# Side-chain preferences of a minibinder against a Bacteriovoracales Cache domain protein

The target, a Cache domain protein from Bacteriovoracales, has the sequence: MKKILCILLIMTATPILAQRAKKLELVSFVKEAAAFAKSNGFKKACDEFNDGSKFKRGEFYIFAYNYKGVVLCHGAKKALIGKDLLNFKDVKGTELIKDFIREIKEGNGFVKYYWDHPETKTVKRKLGYAEKINEEYWIGSGIYFEEKE

The starting binder, a helical protein of 92 residues, has the sequence: NEELELQLVAFITDVATDPKVSEPMREVARELKRVLIQLVATNPQDEALRANELAQRVLAAVREQMPEKAGLAAELLEEWRKAMRASGYDLN

Predicted complex (target, then binder):
Amino acid sequence: MKKILCILLIMTATPILAQRAKKLELVSFVKEAAAFAKSNGFKKACDEFNDGSKFKRGEFYIFAYNYKGVVLCHGAKKALIGKDLLNFKDVKGTELIKDFIREIKEGNGFVKYYWDHPETKTVKRKLGYAEKINEEYWIGSGIYFEEKE
Amino acid sequence: NEELELQLVAFITDVATDPKVSEPMREVARELKRVLIQLVATNPQDEALRANELAQRVLAAVREQMPEKAGLAAELLEEWRKAMRASGYDLN
Repeated sequence: MKKILCILLIMTATPILAQRAKKLELVSFVKEAAAFAKSNGFKKACDEFNDGSKFKRGEFYIFAYNYKGVVLCHGAKKALIGKDLLNFKDVKGTELIKDFIREIKEGNGFVKYYWDHPETKTVKRKLGYAEKINEEYWIGSGIYFEEKE
Repeated sequence: NEELELQLVAFITDVATDPKVSEPMREVARELKRVLIQLVATNPQDEALRANELAQRVLAAVREQMPEKAGLAAELLEEWRKAMRASGYDLN
């Protein structure tokens, strides 16, 4: 009786607790990458984000944009580098790059949107978190989750 | 509380990456971060006691090496301890 109840409670709460923990990991991951970028400069940081392994951890990777919406670094899809995505809309019409720039200026840094998963190559719901590095660019990452609408 | 959890992890990550903090204390901050995230994910009592021990060591390091942030560190630790006790953890 007690063991069955404990198992059921654990099973029903585990996805919510795992998602909360992943959000904390996301913030820590981006802050670690931001500290690296501030200490080493853009070129070394971008080389590491694009081609290194230091900031690639499961589904986590770093992206970097300037404030005009141009991709500067991308840990999952280097083909995007140099593209102007300022007016890009995801499959639900979200202008995620504009949203990131606004949220960074407001000190929040969180954006929900749809994006390709680096392993499955399928579009999934993503919670992004981003931070300003300096007046030239900002960086971010995100976590993916399954959500049926 | 999710907002407190975010504030704690953000603050501890700043300690773990600040060059003014000694490397041994940055390692303690990194371990505290891992334990706090583990507590959120799995909720084990033994990890709560370990987190409290590590947090006190981090607070001492902040008072010495980042004194301008000592007040914030003390507030966050107190808020966290209150939240853990309210959830039924024994922190001694």

The site lies along a helical stretch of the target, with Phe110 of a strand nearby. Target Leu24 and Ala21 offer nonpolar surface, bordered by the charged Arg20, Lys23, Glu25, Lys31 and Glu32 and by the hydroxyl of Ser28. The binder meets this surface with its first two helices. All structures here are computed, so every effect on binding is a prediction and not a measurement. Each design is made from, and compared with, the best one so far, called the parent sequence. Mutations always refer to the binder.

(1) The first design combines D14E and I37K. Binder Asp14, in helix 1, forms a salt bridge with target Lys31, while Ile37, in helix 2, rests on target Ala21, Leu24 and Glu25. Modelling the pair suggests much poorer binding, and the parent is kept. No reliable pose emerges. Glutamate preserves the charge at position 14, so lysine on a largely nonpolar patch is the likelier cause, although the mutations are not separated.

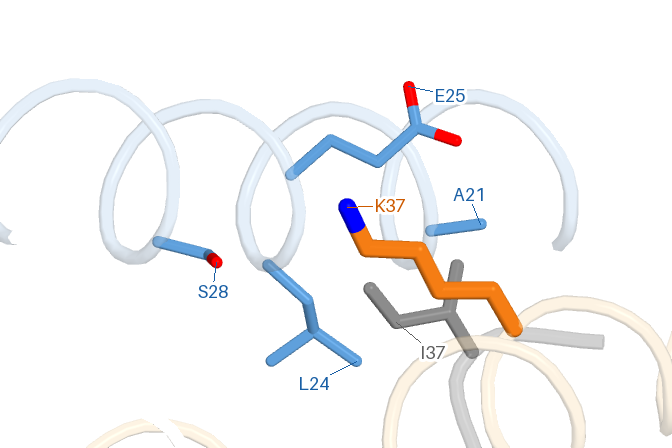
I37K, overlaid on the parent pose, near target Ala21, Leu24 and Glu25, with the old side chain gray, the new one orange and target residues blue. Throughout, dashed lines are the polar contacts of just the one model drawn; a bond that most other predictions lack is treated as absent in the text.

(2) T13N and T17R both alter helix 1. Binder Thr13 hydrogen-bonds to target Ser28 and lies against Ser28 and Lys31, and Thr17 touches target Glu32 and Ala35. In this variant, the predicted association is far weaker than in the parent sequence. The binder cannot be placed with confidence. Both replacements are larger than threonine and may crowd the target helix, but either could be responsible.

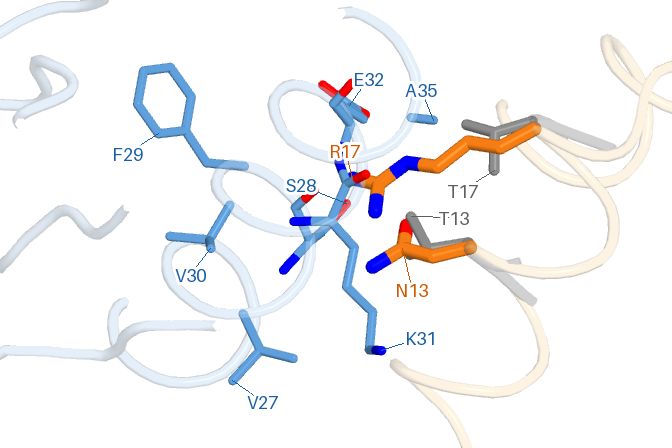
T13N and T17R, overlaid on the parent pose, near target Ser28, Lys31, Glu32 and Ala35.

(3) E2W and L6D lie near the start of helix 1, where binder Glu2 pairs with target Lys23 and Leu6 leans on target Lys23 and Leu24. With both in place, binding is expected to fall sharply. The model finds no dependable arrangement. Tryptophan cannot form the salt bridge, and aspartate brings a charge to a hydrophobic contact, so both may contribute.

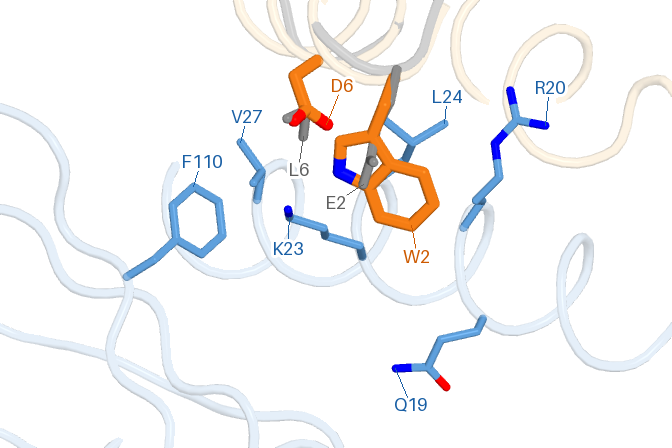
E2W and L6D, overlaid on the parent pose, near target Lys23, Leu24 and Val27.

(4) The next design joins L6E to A10L. Binder Leu6 contacts target Lys23 and Leu24, and Ala10, one helical turn along, contacts target Lys31. The calculation points to much poorer binding, with an uncertain pose. Glutamate might in principle pair with Lys23, but it is a poor partner for Leu24. This design alone cannot tell that effect from the added bulk at position 10.

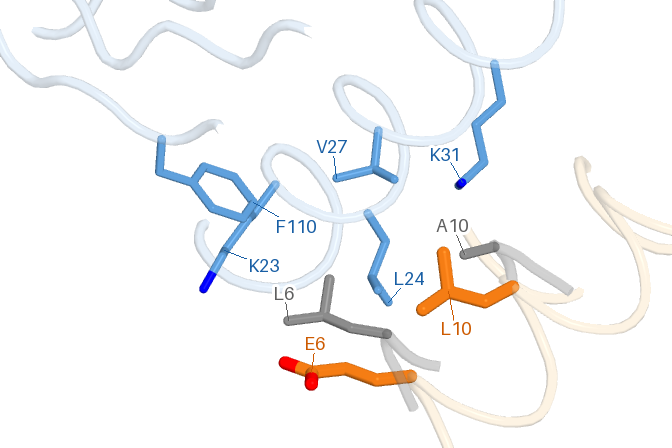
L6E and A10L beside target Lys23, Leu24, Val27 and Lys31.

(5) A10L now appears alone, enlarging the binder residue that sits against target Lys31. The modelled association is about as strong as in the parent sequence, which is retained. Leu10 touches target Val27 as well as Lys31, and binder Leu6 also reaches Val27, but Glu2 and Leu6 both lose hold of target Lys23. The gains and losses plausibly cancel. Since leucine is tolerated here, L6E becomes the probable cause of the previous decline.

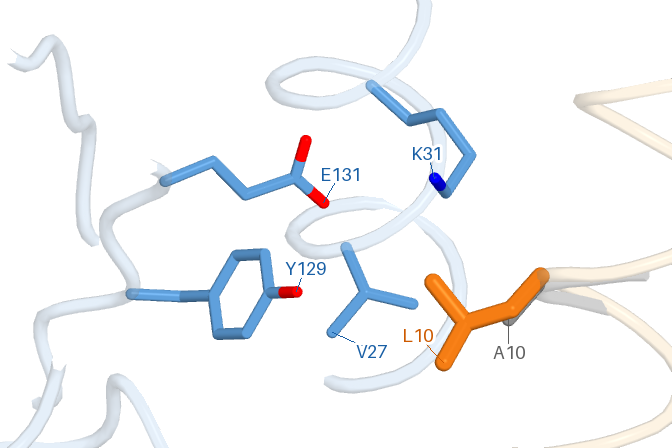
A10L beside target Val27 and Lys31.

(6) T13F places an aromatic ring where binder Thr13 hydrogen-bonds to target Ser28 and nestles against Lys31. Binding is expected to decrease greatly relative to the parent sequence, and no credible pose is obtained. Phenylalanine has no hydroxyl and needs much more room. Together with the asparagine variant, this suggests a close-fitting position suited to a small hydrogen-bonding side chain.

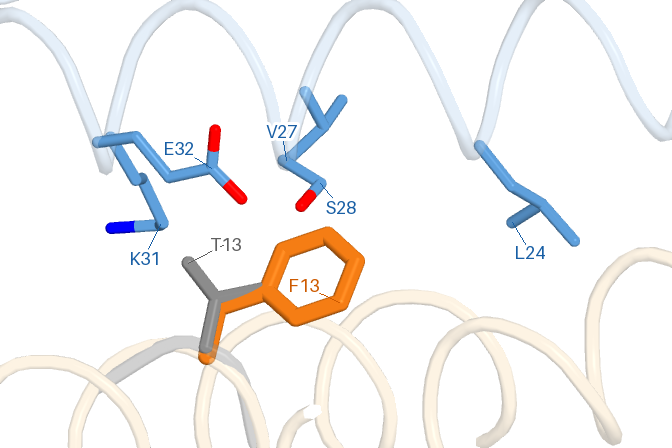
T13F, overlaid on the parent pose, near target Val27, Ser28 and Lys31.

(7) R30A shortens a helix 2 residue that has no persistent contact with the target. Evaluating it suggests better binding, and this design becomes the parent sequence. Ala30 makes no steady contact either, so the interface does not explain the gain. Alanine favors helices, and an indirect effect on the binder's own structure is possible.

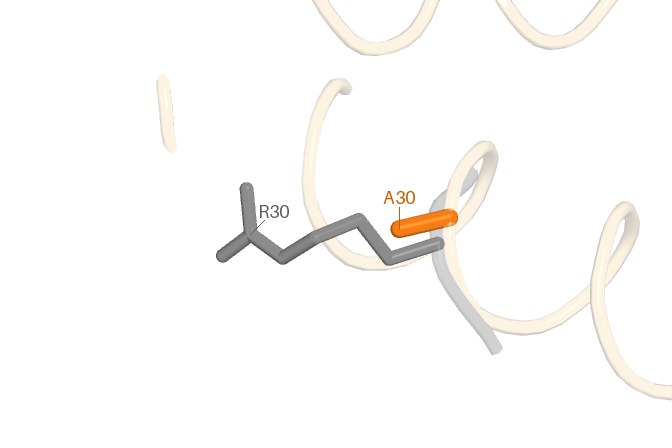
R30A, with no target residue close enough to be drawn.

(8) D18S changes a loop residue just after helix 1, which does not regularly touch the target. In this variant, the predicted association is roughly as strong as in the parent, and the mutation is not carried forward. Ser18 likewise stays clear of the target, so the charge here seems to matter little.

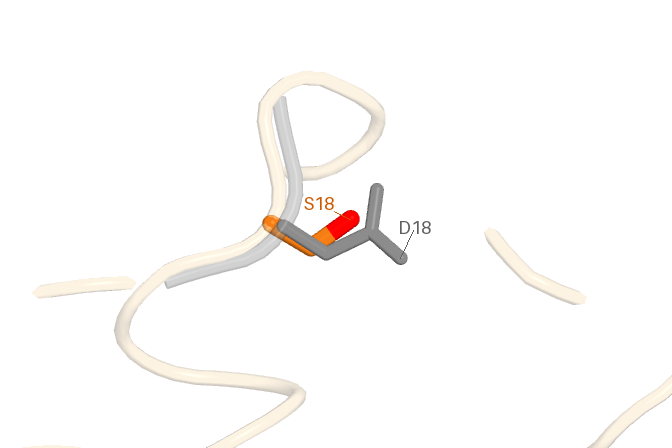
D18S, with no target residue near enough to appear.

(9) L6N replaces the binder leucine lying on target Lys23 and Leu24 with a neutral, polar residue of similar size. Binding is expected to drop steeply, and the pose becomes unreliable. This single mutation shows that a predicted loss at position 6 does not require a negative charge. The feature shared with aspartate and glutamate is polarity, which implies that leucine's hydrophobic surface is what counts.

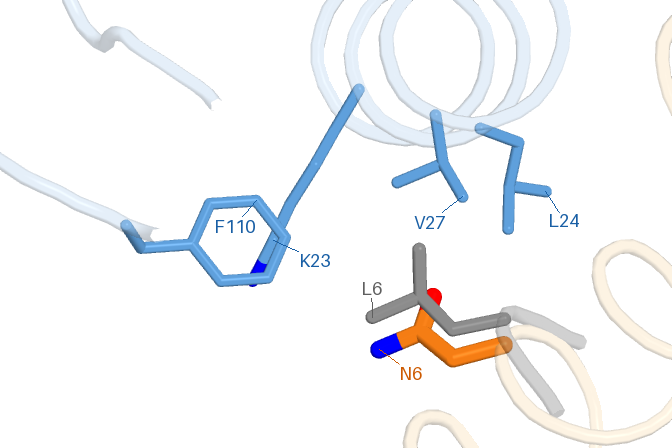
L6N beside target Lys23, Leu24 and Val27.

(10) E5I and V9L alter two helix 1 residues that touch target Leu24, of which Glu5 also forms a salt bridge with target Arg20. Modelling indicates much poorer binding and yields no trustworthy placement. Isoleucine gives up the charge pair, while leucine may overfill the space that valine occupies. Their separate effects are unknown.

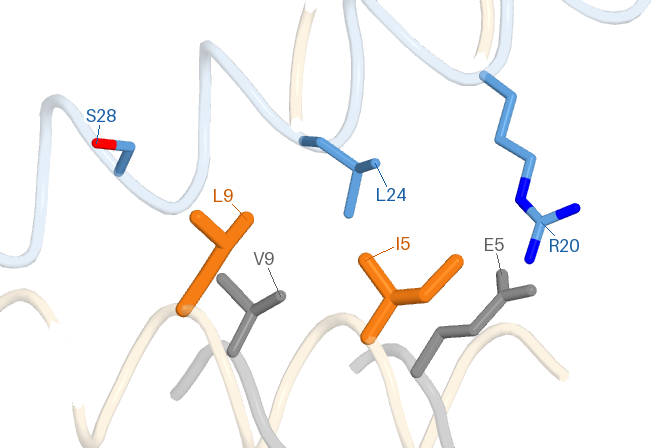
E5I and V9L beside target Arg20, Leu24 and Ser28.

(11) L6Y is paired with K33R. Binder Leu6 contacts target Lys23 and Leu24, while Lys33, in helix 2, hydrogen-bonds to target Ser28 and forms a salt bridge with Glu32. The computed association is far weaker than in the parent sequence. Arg33 keeps both polar interactions, but Tyr6 lies against target Val27 and Phe110 in place of leucine's partners. Binder Glu2 also loses target Lys23, and Thr13 loses Ser28. The ring may displace helix 1, though a contribution from arginine cannot be excluded.

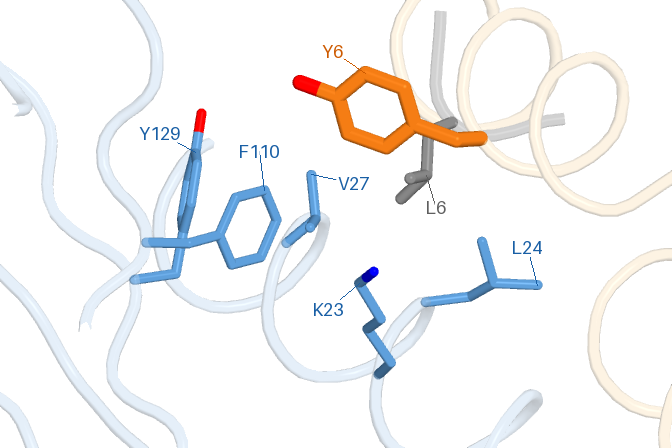
L6Y among target Lys23, Leu24, Val27 and Phe110.

(12) E2W and I37K recur, this time together. Binder Glu2 pairs with target Lys23, and Ile37 covers target Ala21, Leu24 and Glu25. Binding is expected to decrease markedly, and the complex has no well-defined pose. Both designs containing I37K behave this way, consistent with a cost for burying charge, but so do both containing E2W, and neither mutation is seen alone.

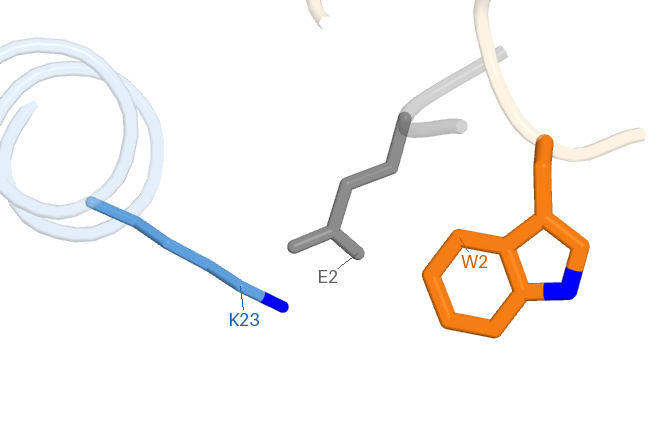
E2W, overlaid on the parent pose, near target Lys23.

(13) E47A removes a charge from helix 3, at a position with no lasting target contact. The prediction is for better binding, and the mutation joins R30A in the parent sequence. Ala47 also makes no stable contact, leaving the improvement unexplained by the interface. As the two accepted mutations remove opposite charges, a simple trend in net charge is unlikely.

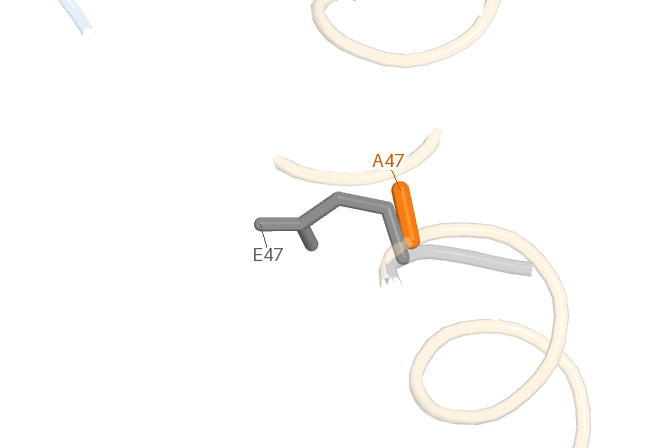
E47A, with the earlier binder overlaid on the variant's pose and no target residue within drawing range.

(14) V28T introduces a hydroxyl at a helix 2 position that does not engage the target. The modelled association is essentially as strong as in the parent, which remains in place. Binder Thr28 forms no steady contact, and its close resemblance to valine in shape probably makes the exchange easy to accommodate.

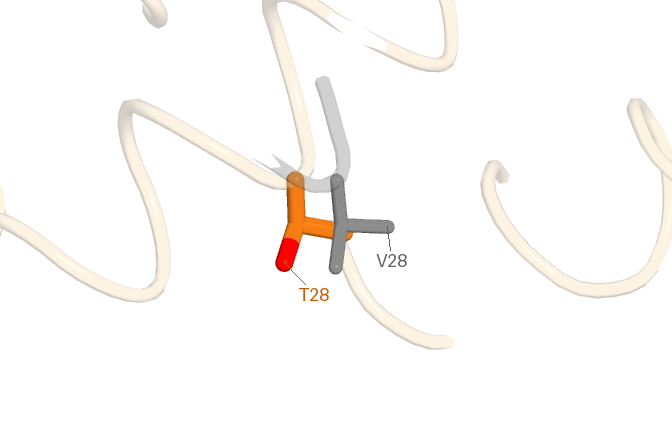
V28T, with no target residue close enough to be shown.

(15) E2Y and T42F add aromatic rings to helices 1 and 2. Binder Glu2 forms a salt bridge with target Lys23, whereas Thr42 has no regular partner on the target. Binding is expected to decrease substantially. Tyr2 hydrogen-bonds to Lys23 and rests against it, Phe42 reaches target Met11, Thr12 and Ala13, and binder Leu6 trades target Lys23 for Val27. The new contacts evidently bring no net predicted benefit, and they do not reveal which mutation is costly.

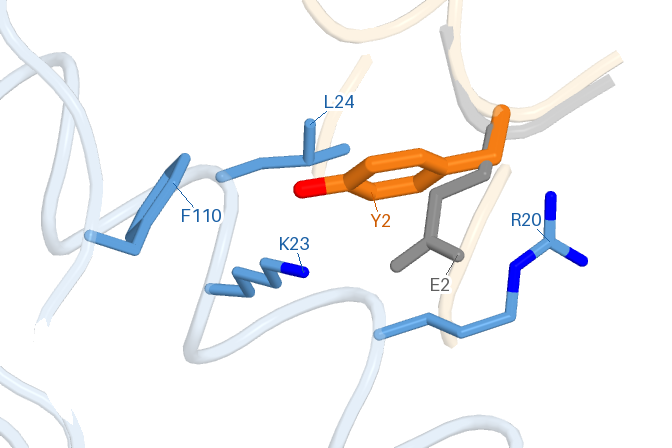
E2Y near target Arg20, Lys23 and Leu24.

(16) I37V and A41E both lie in helix 2. Binder Ile37 sits on target Ala21, Leu24 and Glu25, and Ala41 only grazes target Leu17 and Ala21. Modelling the pair suggests much poorer binding. Val37 keeps the same partners and Glu41 presses against Ala21, but binder Lys33 loses its hydrogen bond to target Ser28 and its salt bridge with Glu32. A smaller hydrophobic residue, a carboxylate on nonpolar surface, or both may unsettle the helix.

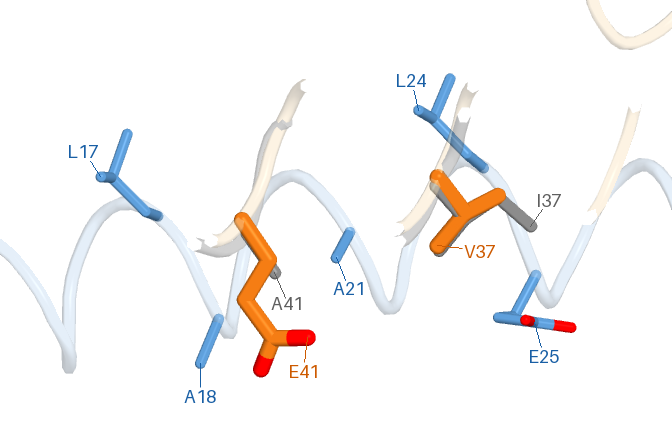
I37V and A41E beside target Leu17, Ala21, Leu24 and Glu25.

(17) T13H is combined with T42M. Binder Thr13 supplies a hydrogen bond to target Ser28 and touches Lys31, while Thr42 makes no consistent contact. The predicted association is far weaker than in the parent sequence, without a convincing pose. Histidine can hydrogen-bond but, like asparagine and phenylalanine, is larger than threonine. Crowding at position 13 would fit all three, although methionine may also play a part.

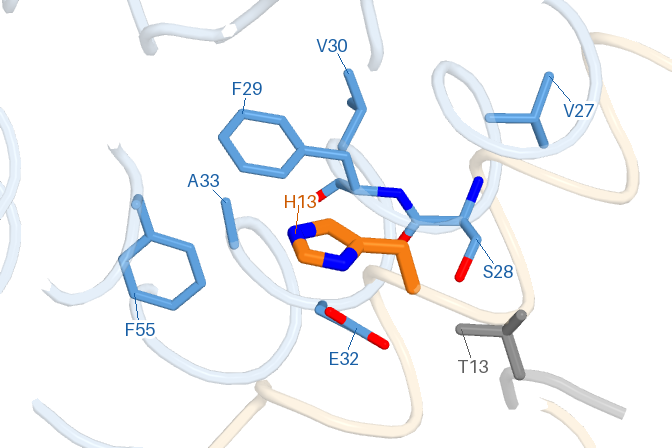
T13H, overlaid on the parent pose, near target Val27, Ser28 and Glu32.

(18) N43Q lengthens a loop residue after helix 2, and A83S adds a hydroxyl in helix 4. Neither original residue steadily contacts the target. Binding is expected to increase relative to the parent sequence, and both mutations are kept. Gln43 now rests on target Leu17, while Ser83 has no such contact. Glutamine's extra methylene plausibly supplies the reach, but the gain can be credited only to the pair.

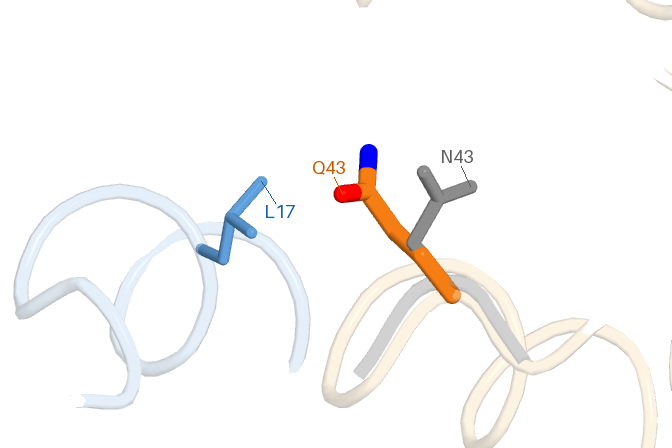
N43Q beside target Leu17.

The best design overall carries R30A, N43Q, E47A and A83S. It has a confidently modelled interface and is predicted to bind far better than the starting binder. Its sequence is: NEELELQLVAFITDVATDPKVSEPMREVAAELKRVLIQLVATQPQDAALRANELAQRVLAAVREQMPEKAGLAAELLEEWRKSMRASGYDLN

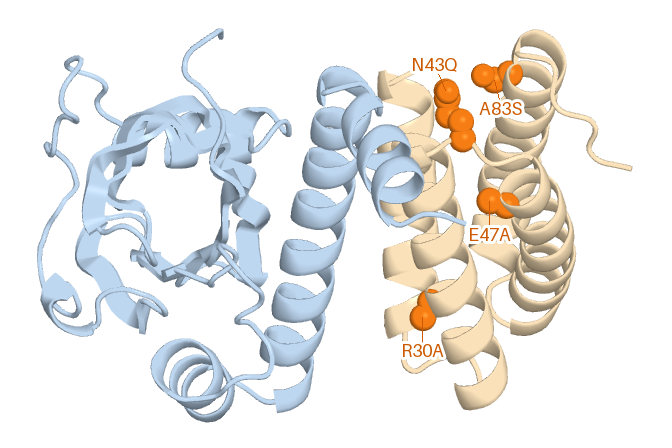
The whole final complex, with the target pale blue, the binder pale orange and the side chains that differ from the start shown as orange spheres.

For this target, the predictions favor a compact hydrophobic cover over Leu24 and Ala21, supplied by binder Leu6, Val9, Ile37 and Val40. Around it they retain complementary charges: binder Glu5 against target Arg20, Asp14 against Lys31, and Lys33 against Glu32. Binder Thr13 and Lys33 hydrogen-bond to target Ser28, and Thr17 lies on target Glu32 and Ala35. The clearest preferences are for leucine at position 6 and the small, hydroxyl-bearing threonine at position 13, since the others rest on paired mutations or contacts alone. Position 10 accepts alanine or leucine, and the salt bridge from binder Glu2 is absent from the final model, so it may be dispensable.

The predictions disfavor polar residues at position 6, bulk at position 13 and, less certainly, new charges at positions 37 and 41 or aromatic rings near the start of helix 1. They favor leaving the central contacts intact and varying the residues outside them, as with alanine at positions 30 and 47 and, alongside Ser83, a glutamine at position 43 that reaches target Leu17.